The target was a BlaI/MecI/CopY family transcriptional regulator from Actinomycetes.

Target sequence: MFGLGERESAIMDVLWTAERPMKVREVLDSLEGRRLAYTTVMTILDNLHRKEWVQRAMGGLAYRYVPAFSREEAAARALRQVLQASGDPDGALLYFAESATDRESELLRAALGKKQRRS

Starting nanobody, numbered sequentially along the chain: QVQLVESGGGLVQAGGSLRLSCAASRRLPANWSVAWFRQAPGKEREFVAKIFLRYDLTTYGDSVKGRFTISRDKGKNTVYLQMDSLKPEDTAVYYCAAVDRPVSNLDESTFDYWGQGTQVTVSS

Folding the sequences together gives this model.
């Protein structure tokens, strides 16, 4: 999901659900029945930090991790990457907009209206 | 397009305190990072502190850890650097910098928006 491996996605789901900074032990304890080693979770979190999927700060003697992006931001970034990789990003975007469902059109109009009122 | 303006620099005696401000020309979204850098005469620009706005998550350079605090005022588009226990080696031009994403790489090249800097001089 979003160019992440299965274990990486599971850890990001834990972080998004928690809505608070988490230590490696807390992330490990929150994984749904998975039997992962502490050092495996730590390594994945360190790799996610290098990939800038998470941010971290020292809290006491251990790092605490937060998602760098919300779920919605991660999805939007993935969509942009698909557009940029398409060979014709403008054409792909126009085609999507011209073929948008009624619901997609409503959401896009509402979002673009808010963007224009903000300066 | 964001403009950053630093203020609060000046002359202070060793052991003293000073608070720098970085005012942004508009509200910075939560996914942005703001940092302070400094450059002493004859030296390269050095990372001082960073704040990731979504969680007010802070990172500090080793030379300032425990003495400096980065913070922000959510209502005023302003990021602060509180500098305590100042030493003559803290003498530098201090720059505010920003980028429109979370970052783990703290090189100056990571940041796209820069202020013009404010001078801090710490006398012995």
């Amino acid at each position: 999901m979003f160019g992440l491996g299965e274990r990486e996605s599971a850890i990001m789901d834990v972080l998004w659900t928690a809505e608070r900074p988490m230590k490696v032990r807390e992330v490990l304890d929150s994984l749904e029945g998975r039997r992962l080693a502490y050092t495996t979770v730590m390594t994945i979190l360190d790799n996610l930090h290098r990939k800038e999927w998470v941010q971290r700060a020292m809290g006491g003697l251990a790092y605490r991790y937060v998602p760098a992006f919300s779920r919605e931001e991660a999805a939007a970034r993935a969509l942009r990457q698909v557009l940029q990789a398409s060979g014709d990003p403008d054409g792909a975007l126009l085609y999507f907009a011209e073929s948008a469902t009624d619901r997609e059109s409503e959401l896009l109009r509402a979002a673009l209206g808010k963007k224009q009122r903000r300066s | 397009q964001v403009q950053l303006v630093e203020s609060g620099g000046g002359l202070v005696q060793a052991g003293g305190s000073l608070r720098l401000s970085c005012a942004a020309s508009r509200r910075l979204p939560a996914n942005w990072s703001v940092a302070w850098f400094r450059q002493a005469p004859g030296k390269e620009r050095e990372f001082v502190a960073k704040i990731f706005l979504r969680y007010d998550l802070t990172t500090y350079g080793d030379s300032v850890k425990g003495r400096f605090t980065i913070s922000r005022d959510k209502g005023k588009n302003t990021v602060y650097l509180q500098m305590d226990s100042l030493k003559p080696e803290d003498t530098a031009v201090y720059y505010c910098a920003a980028v429109d994403r979370p970052v783990s790489n703290l090189d100056e090249s990571t940041f796209d928006y820069w202020g013009q800097g404010t001078q801090v001089t710490v006398s012995s």

Every structure here, and every gain, loss or lack of change, was computed rather than measured.

The first mutant was Y55F+L57K+P102L+V103I. In the nanobody's CDR2, Y55 had rested on target V66, and L57 on target Q55, R56 and A57. In CDR3, P102 had touched target Q55, A68 and F69, while the V103 backbone hydrogen-bonded to target Q55. Predicted binding was greatly reduced. No reliable pose emerged, and no single mutation could be blamed.

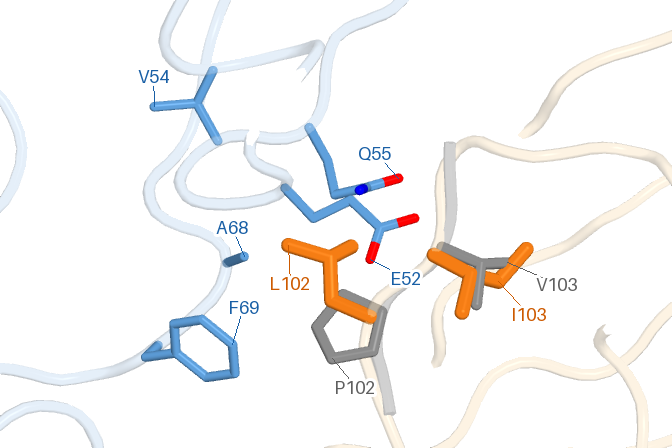
P102L and V103I overlaid on the parent's pose near target Q55, A68 and F69, with old side chains gray, new ones orange and target residues blue. Dashes in these pictures mark polar contacts in a single prediction; some don't hold up in repeat predictions, and the text doesn't count them.

P102L+N105S replaced the same proline and a CDR3 asparagine that only grazed target E52. The modelled interaction got much weaker, again without a dependable pose. Leucine at 102, shared by both mutants, was a plausible but unisolated cause.

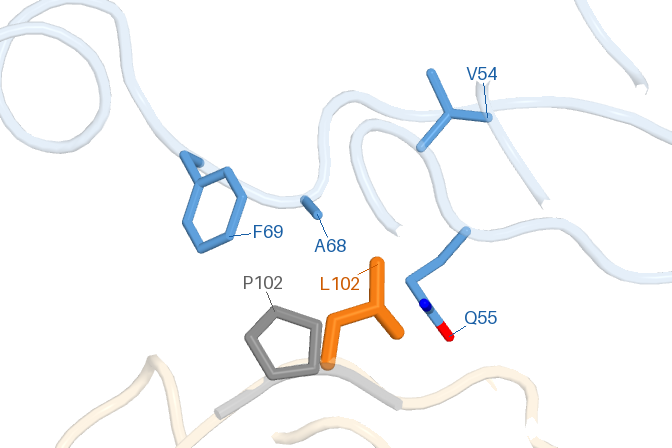
P102L overlaid on the parent's pose beside target Q55, A68 and F69.

T59A+P102N+V103S+S104Q altered CDR2's T59, which brushed target R56, and three consecutive CDR3 contact residues. Among these, S104 had hydrogen-bonded to target H49 and E52. Predicted binding fell sharply, and the complex could not be placed with confidence. Changing so much of the loop may have disturbed its fit.

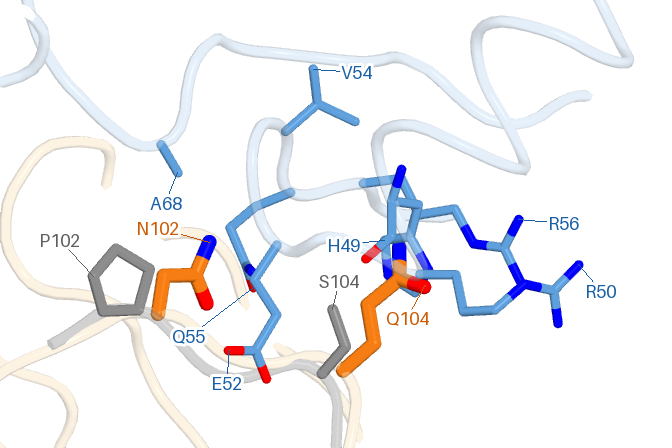
S104Q and P102N overlaid on the parent's pose near target H49, E52 and Q55.

R101G removed a CDR3 side chain with no lasting target contact. The modelled interaction became far weaker, with no trustworthy pose. Contacts did not explain this, though glycine may have loosened the loop just ahead of its binding residues.

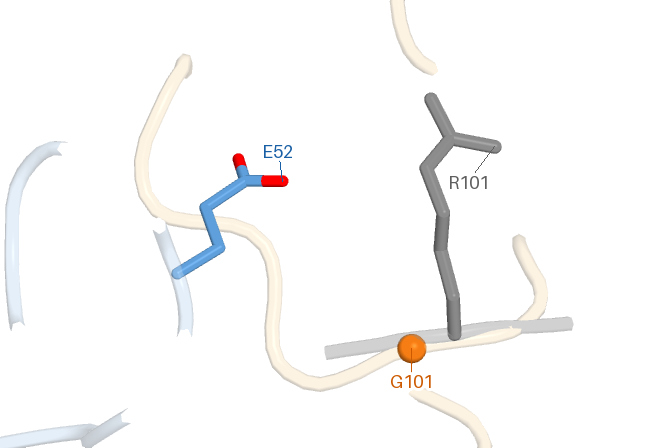
R101G overlaid on the parent's pose near target E52.

S33N changed a CDR1 serine that also lacked a steady contact. Predicted binding was greatly improved, and this mutant became the parent. N33 hydrogen-bonded to target Q55, probably because its longer amide side chain could reach where serine could not. Binder K50 lost its own bond to that glutamine, while binder F52 gained packing on target V66, and binder Y55 on target E19 and P67.

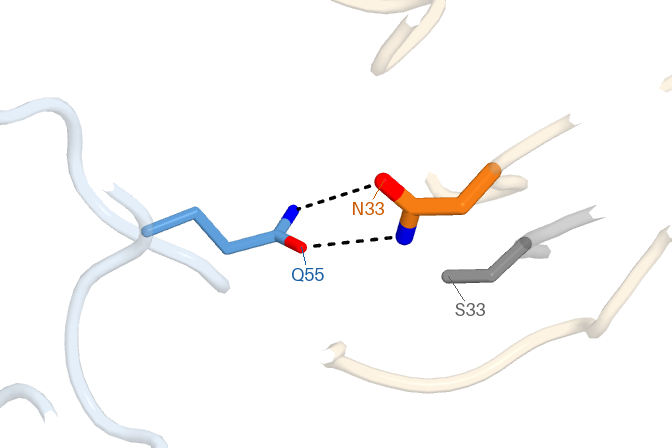
S33N beside target Q55.

A30S+S104K+D107S+T110E combined three positions without steady contacts, in CDR1 and CDR3, with S104, then hydrogen-bonded to target E52. Predicted binding was essentially unchanged, so the parent stayed. K104 formed a salt bridge with target E52, but binder V103 lost its backbone bond to target Q55, perhaps offsetting the gain.

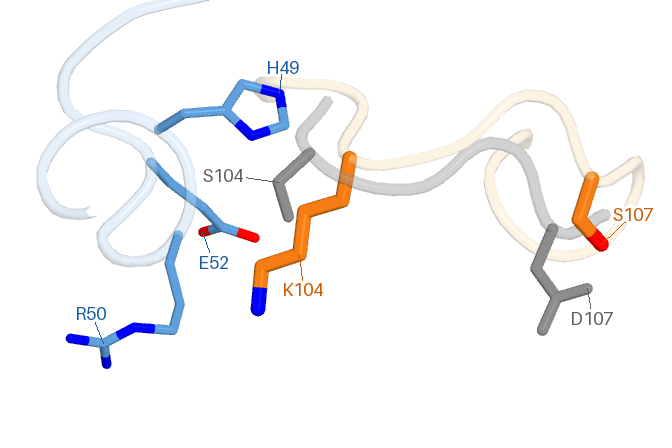
S104K and D107S near target H49, R50 and E52.

Y55F+V103R changed the tyrosine lying against target E19, R20, V66 and P67, and the valine whose backbone bound target Q55. The modelled interaction got much weaker. F55 kept the tyrosine's packing partners, whereas R103 lost the backbone bond and only skimmed target E52. Arginine may have fitted the loop poorly, although the missing tyrosine hydroxyl could also have mattered.

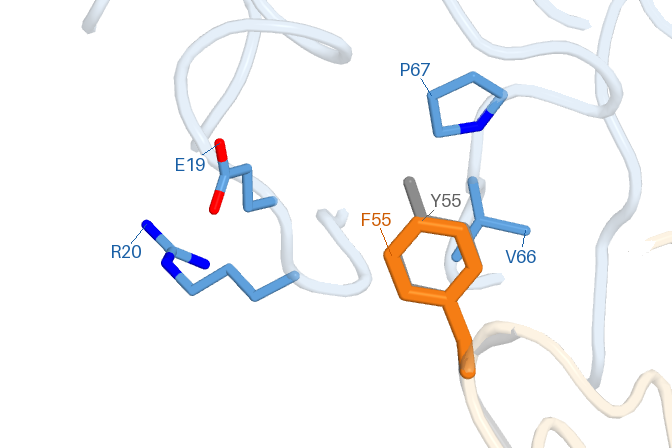
Y55F among target E19, R20, V66 and P67.

K50I replaced a CDR2 lysine that now hardly reached target Q55. Predicted binding held about level, and the mutation was not kept. I50 made no steady contact, suggesting that the lysine contributed little once N33 was present.

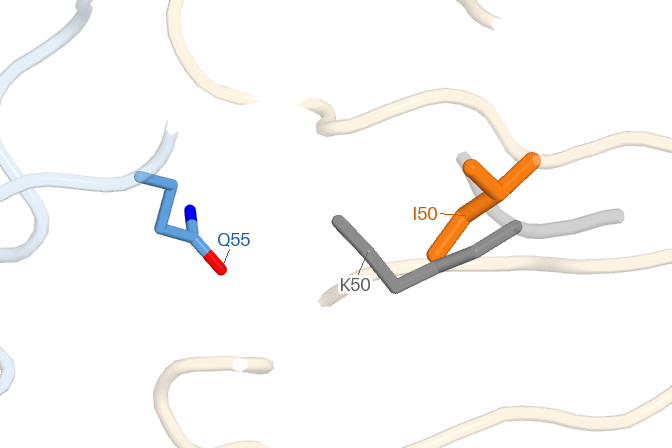
K50I near target Q55.

In T59E+S104R, the threonine had lightly touched target R56 and A57, and the serine had bonded to target E52. The modelled interaction got stronger, and both mutations were carried forward. E59 packed against target A57. R104 lay along target H49, R50 and E52, with a hydrogen bond to the R50 backbone and a salt bridge to E52. Arginine's broad, charged tip can serve both partners, which may explain the gain, but E59's share was not separated.

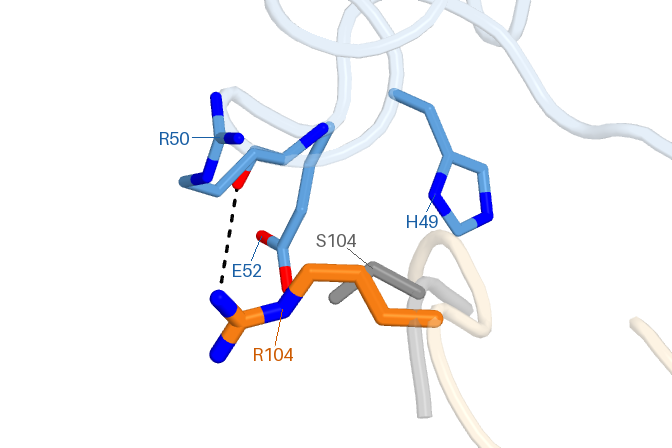
S104R with target H49, R50 and E52.

R54L replaced a CDR2 arginine that formed a salt bridge with target E73. Predicted binding barely moved, leaving the parent in place. L54 settled against target P67 and F69, while binder N33 lost its bond to target Q55. Nonpolar packing apparently made up for the lost polar contacts.

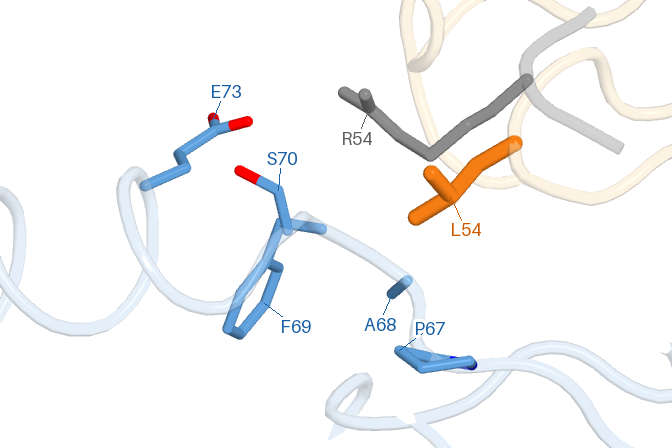
R54L near target P67, F69 and E73.

Y55K+P102K put lysines in place of the tyrosine on target E19, V66 and P67 and the proline on target E52, Q55, A68 and F69. Predicted binding was severely reduced, and no credible pose was found. Both sites included nonpolar surface, where charged groups were probably hard to accommodate.

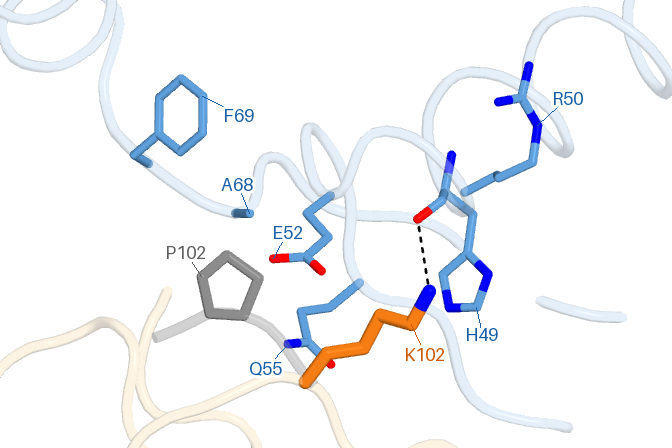
P102K near target E52, Q55, A68 and F69.

Y55V+R104H exchanged that tyrosine and the arginine gripping target R50 and E52. The result was a far weaker modelled interaction. V55 reached only target V66. H104 touched target H49 and E52 and bonded to the H49 backbone, but formed no salt bridge. Lost reach at either position could have been responsible.

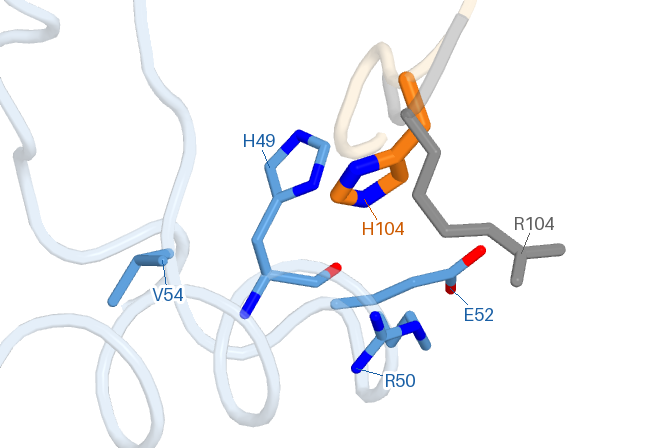
R104H near target H49, R50 and E52.

F52I+Y55R replaced two CDR2 rings, the phenylalanine on target Q55, V66 and A68 and the tyrosine on target E19, V66 and P67. Predicted binding dropped steeply. I52 retained only target Q55, and binder P102 lost most of its packing. R55 hydrogen-bonded to the backbone of target L15, W16 and A18, but those bonds apparently could not replace the aromatic contacts.

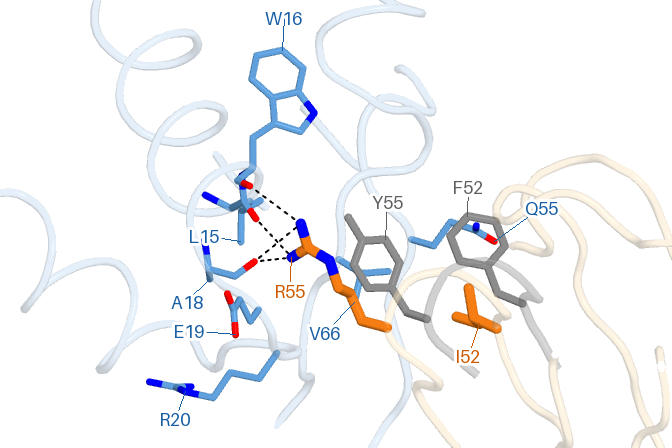
Y55R and F52I near target L15, W16, A18, Q55 and V66.

F52Y+P102F enlarged two binder residues that both touched target Q55 and A68. The modelled interaction got much weaker and yielded no reliable pose. Crowding of this shared patch was a reasonable guess, though neither mutation was tested alone.

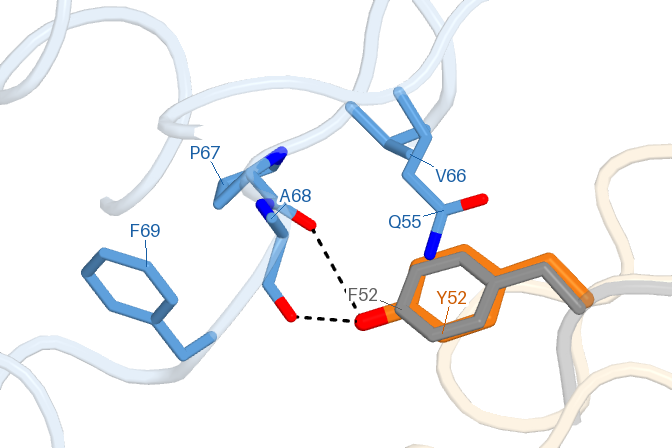
F52Y near target Q55, V66 and A68.

Y55K+V103P changed the tyrosine on target E19, V66 and P67 and the valine with the backbone bond to target Q55. Predicted binding was greatly reduced. K55 formed a salt bridge with target E19 but left P67. P103, which has no backbone NH to donate, scarcely touched target Q55. Binder P102 and R104 also lost contacts, suggesting a displaced CDR3.

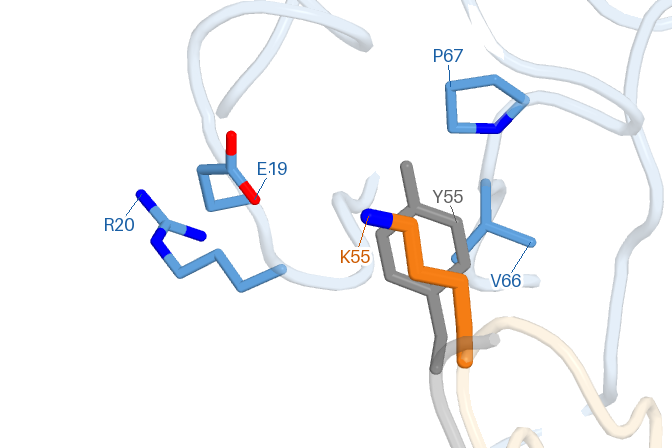
Y55K near target E19, V66 and P67.

L57I+R104L altered the leucine on target P21, R56, A57 and V66, together with the arginine bonded to target R50 and E52. Here the modelled interaction became far weaker. I57 kept the same partners, while L104 touched target H49 and E52 without the salt bridge or backbone bond. That pointed to the arginine's removal as the likelier cause.

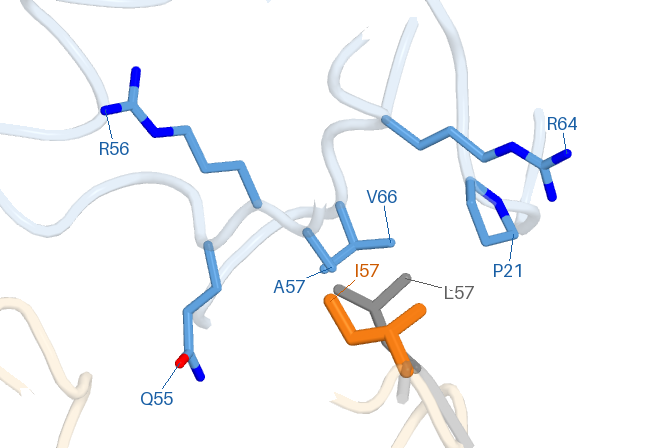
L57I among target P21, R56, A57 and V66.

A30S+R54L+P102I+T110E changed two residues without steady contacts, the arginine paired with target E73, and the proline on target E52, Q55, A68 and F69. Predicted binding was improved, and all four mutations were kept. S30 grazed target E73, and E110 made no steady contact. L54 covered target P67 and F69, I102 packed on target E52, Q55 and A68, and binder L57 gained target Q55 and R64. Better nonpolar fit was a plausible reason. Only P102I had not already appeared in a neutral mutant, but the parent had changed since some of those tests, so it could not take sole credit.

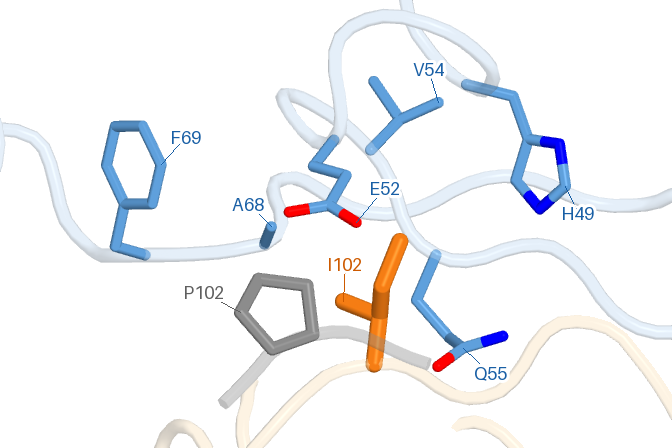
P102I near target E52, Q55, A68 and F69.

This was the best design overall, with a confidently modelled interface and far stronger predicted binding than the start. It carried A30S+S33N+R54L+T59E+P102I+S104R+T110E.

Final sequence: QVQLVESGGGLVQAGGSLRLSCAASRRLPSNWNVAWFRQAPGKEREFVAKIFLLYDLTEYGDSVKGRFTISRDKGKNTVYLQMDSLKPEDTAVYYCAAVDRIVRNLDESEFDYWGQGTQVTVSS

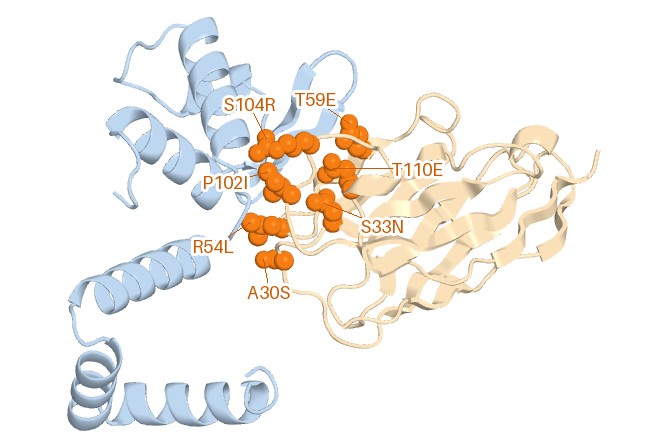
The final complex, with the target pale blue, the binder pale orange and side chains that differ from the start as orange spheres.

Overall, the predictions favored a binder that surrounded target Q55, with asparagine at binder position 33, the clearest single gain, and a backbone hydrogen bond from V103. They favored arginine at 104 against target E52 and the R50 backbone. Across the target surface from V66 to F69, they preferred the binder's aromatic F52 and Y55, supported by L57 and by leucine or arginine at 54, with E59 resting on target A57. Position 102 appeared selective: proline and isoleucine featured in favored designs, whereas leucine, asparagine, lysine and phenylalanine appeared only in much weaker predicted complexes.

The predictions argued against glycine at binder position 101, despite the original arginine's lack of contacts. They also disfavored replacing F52, Y55 or V103, or exchanging R104 for histidine or leucine, although that evidence came from combined mutations. New hydrogen bonds or salt bridges did not rescue the mutants that gave up aromatic packing.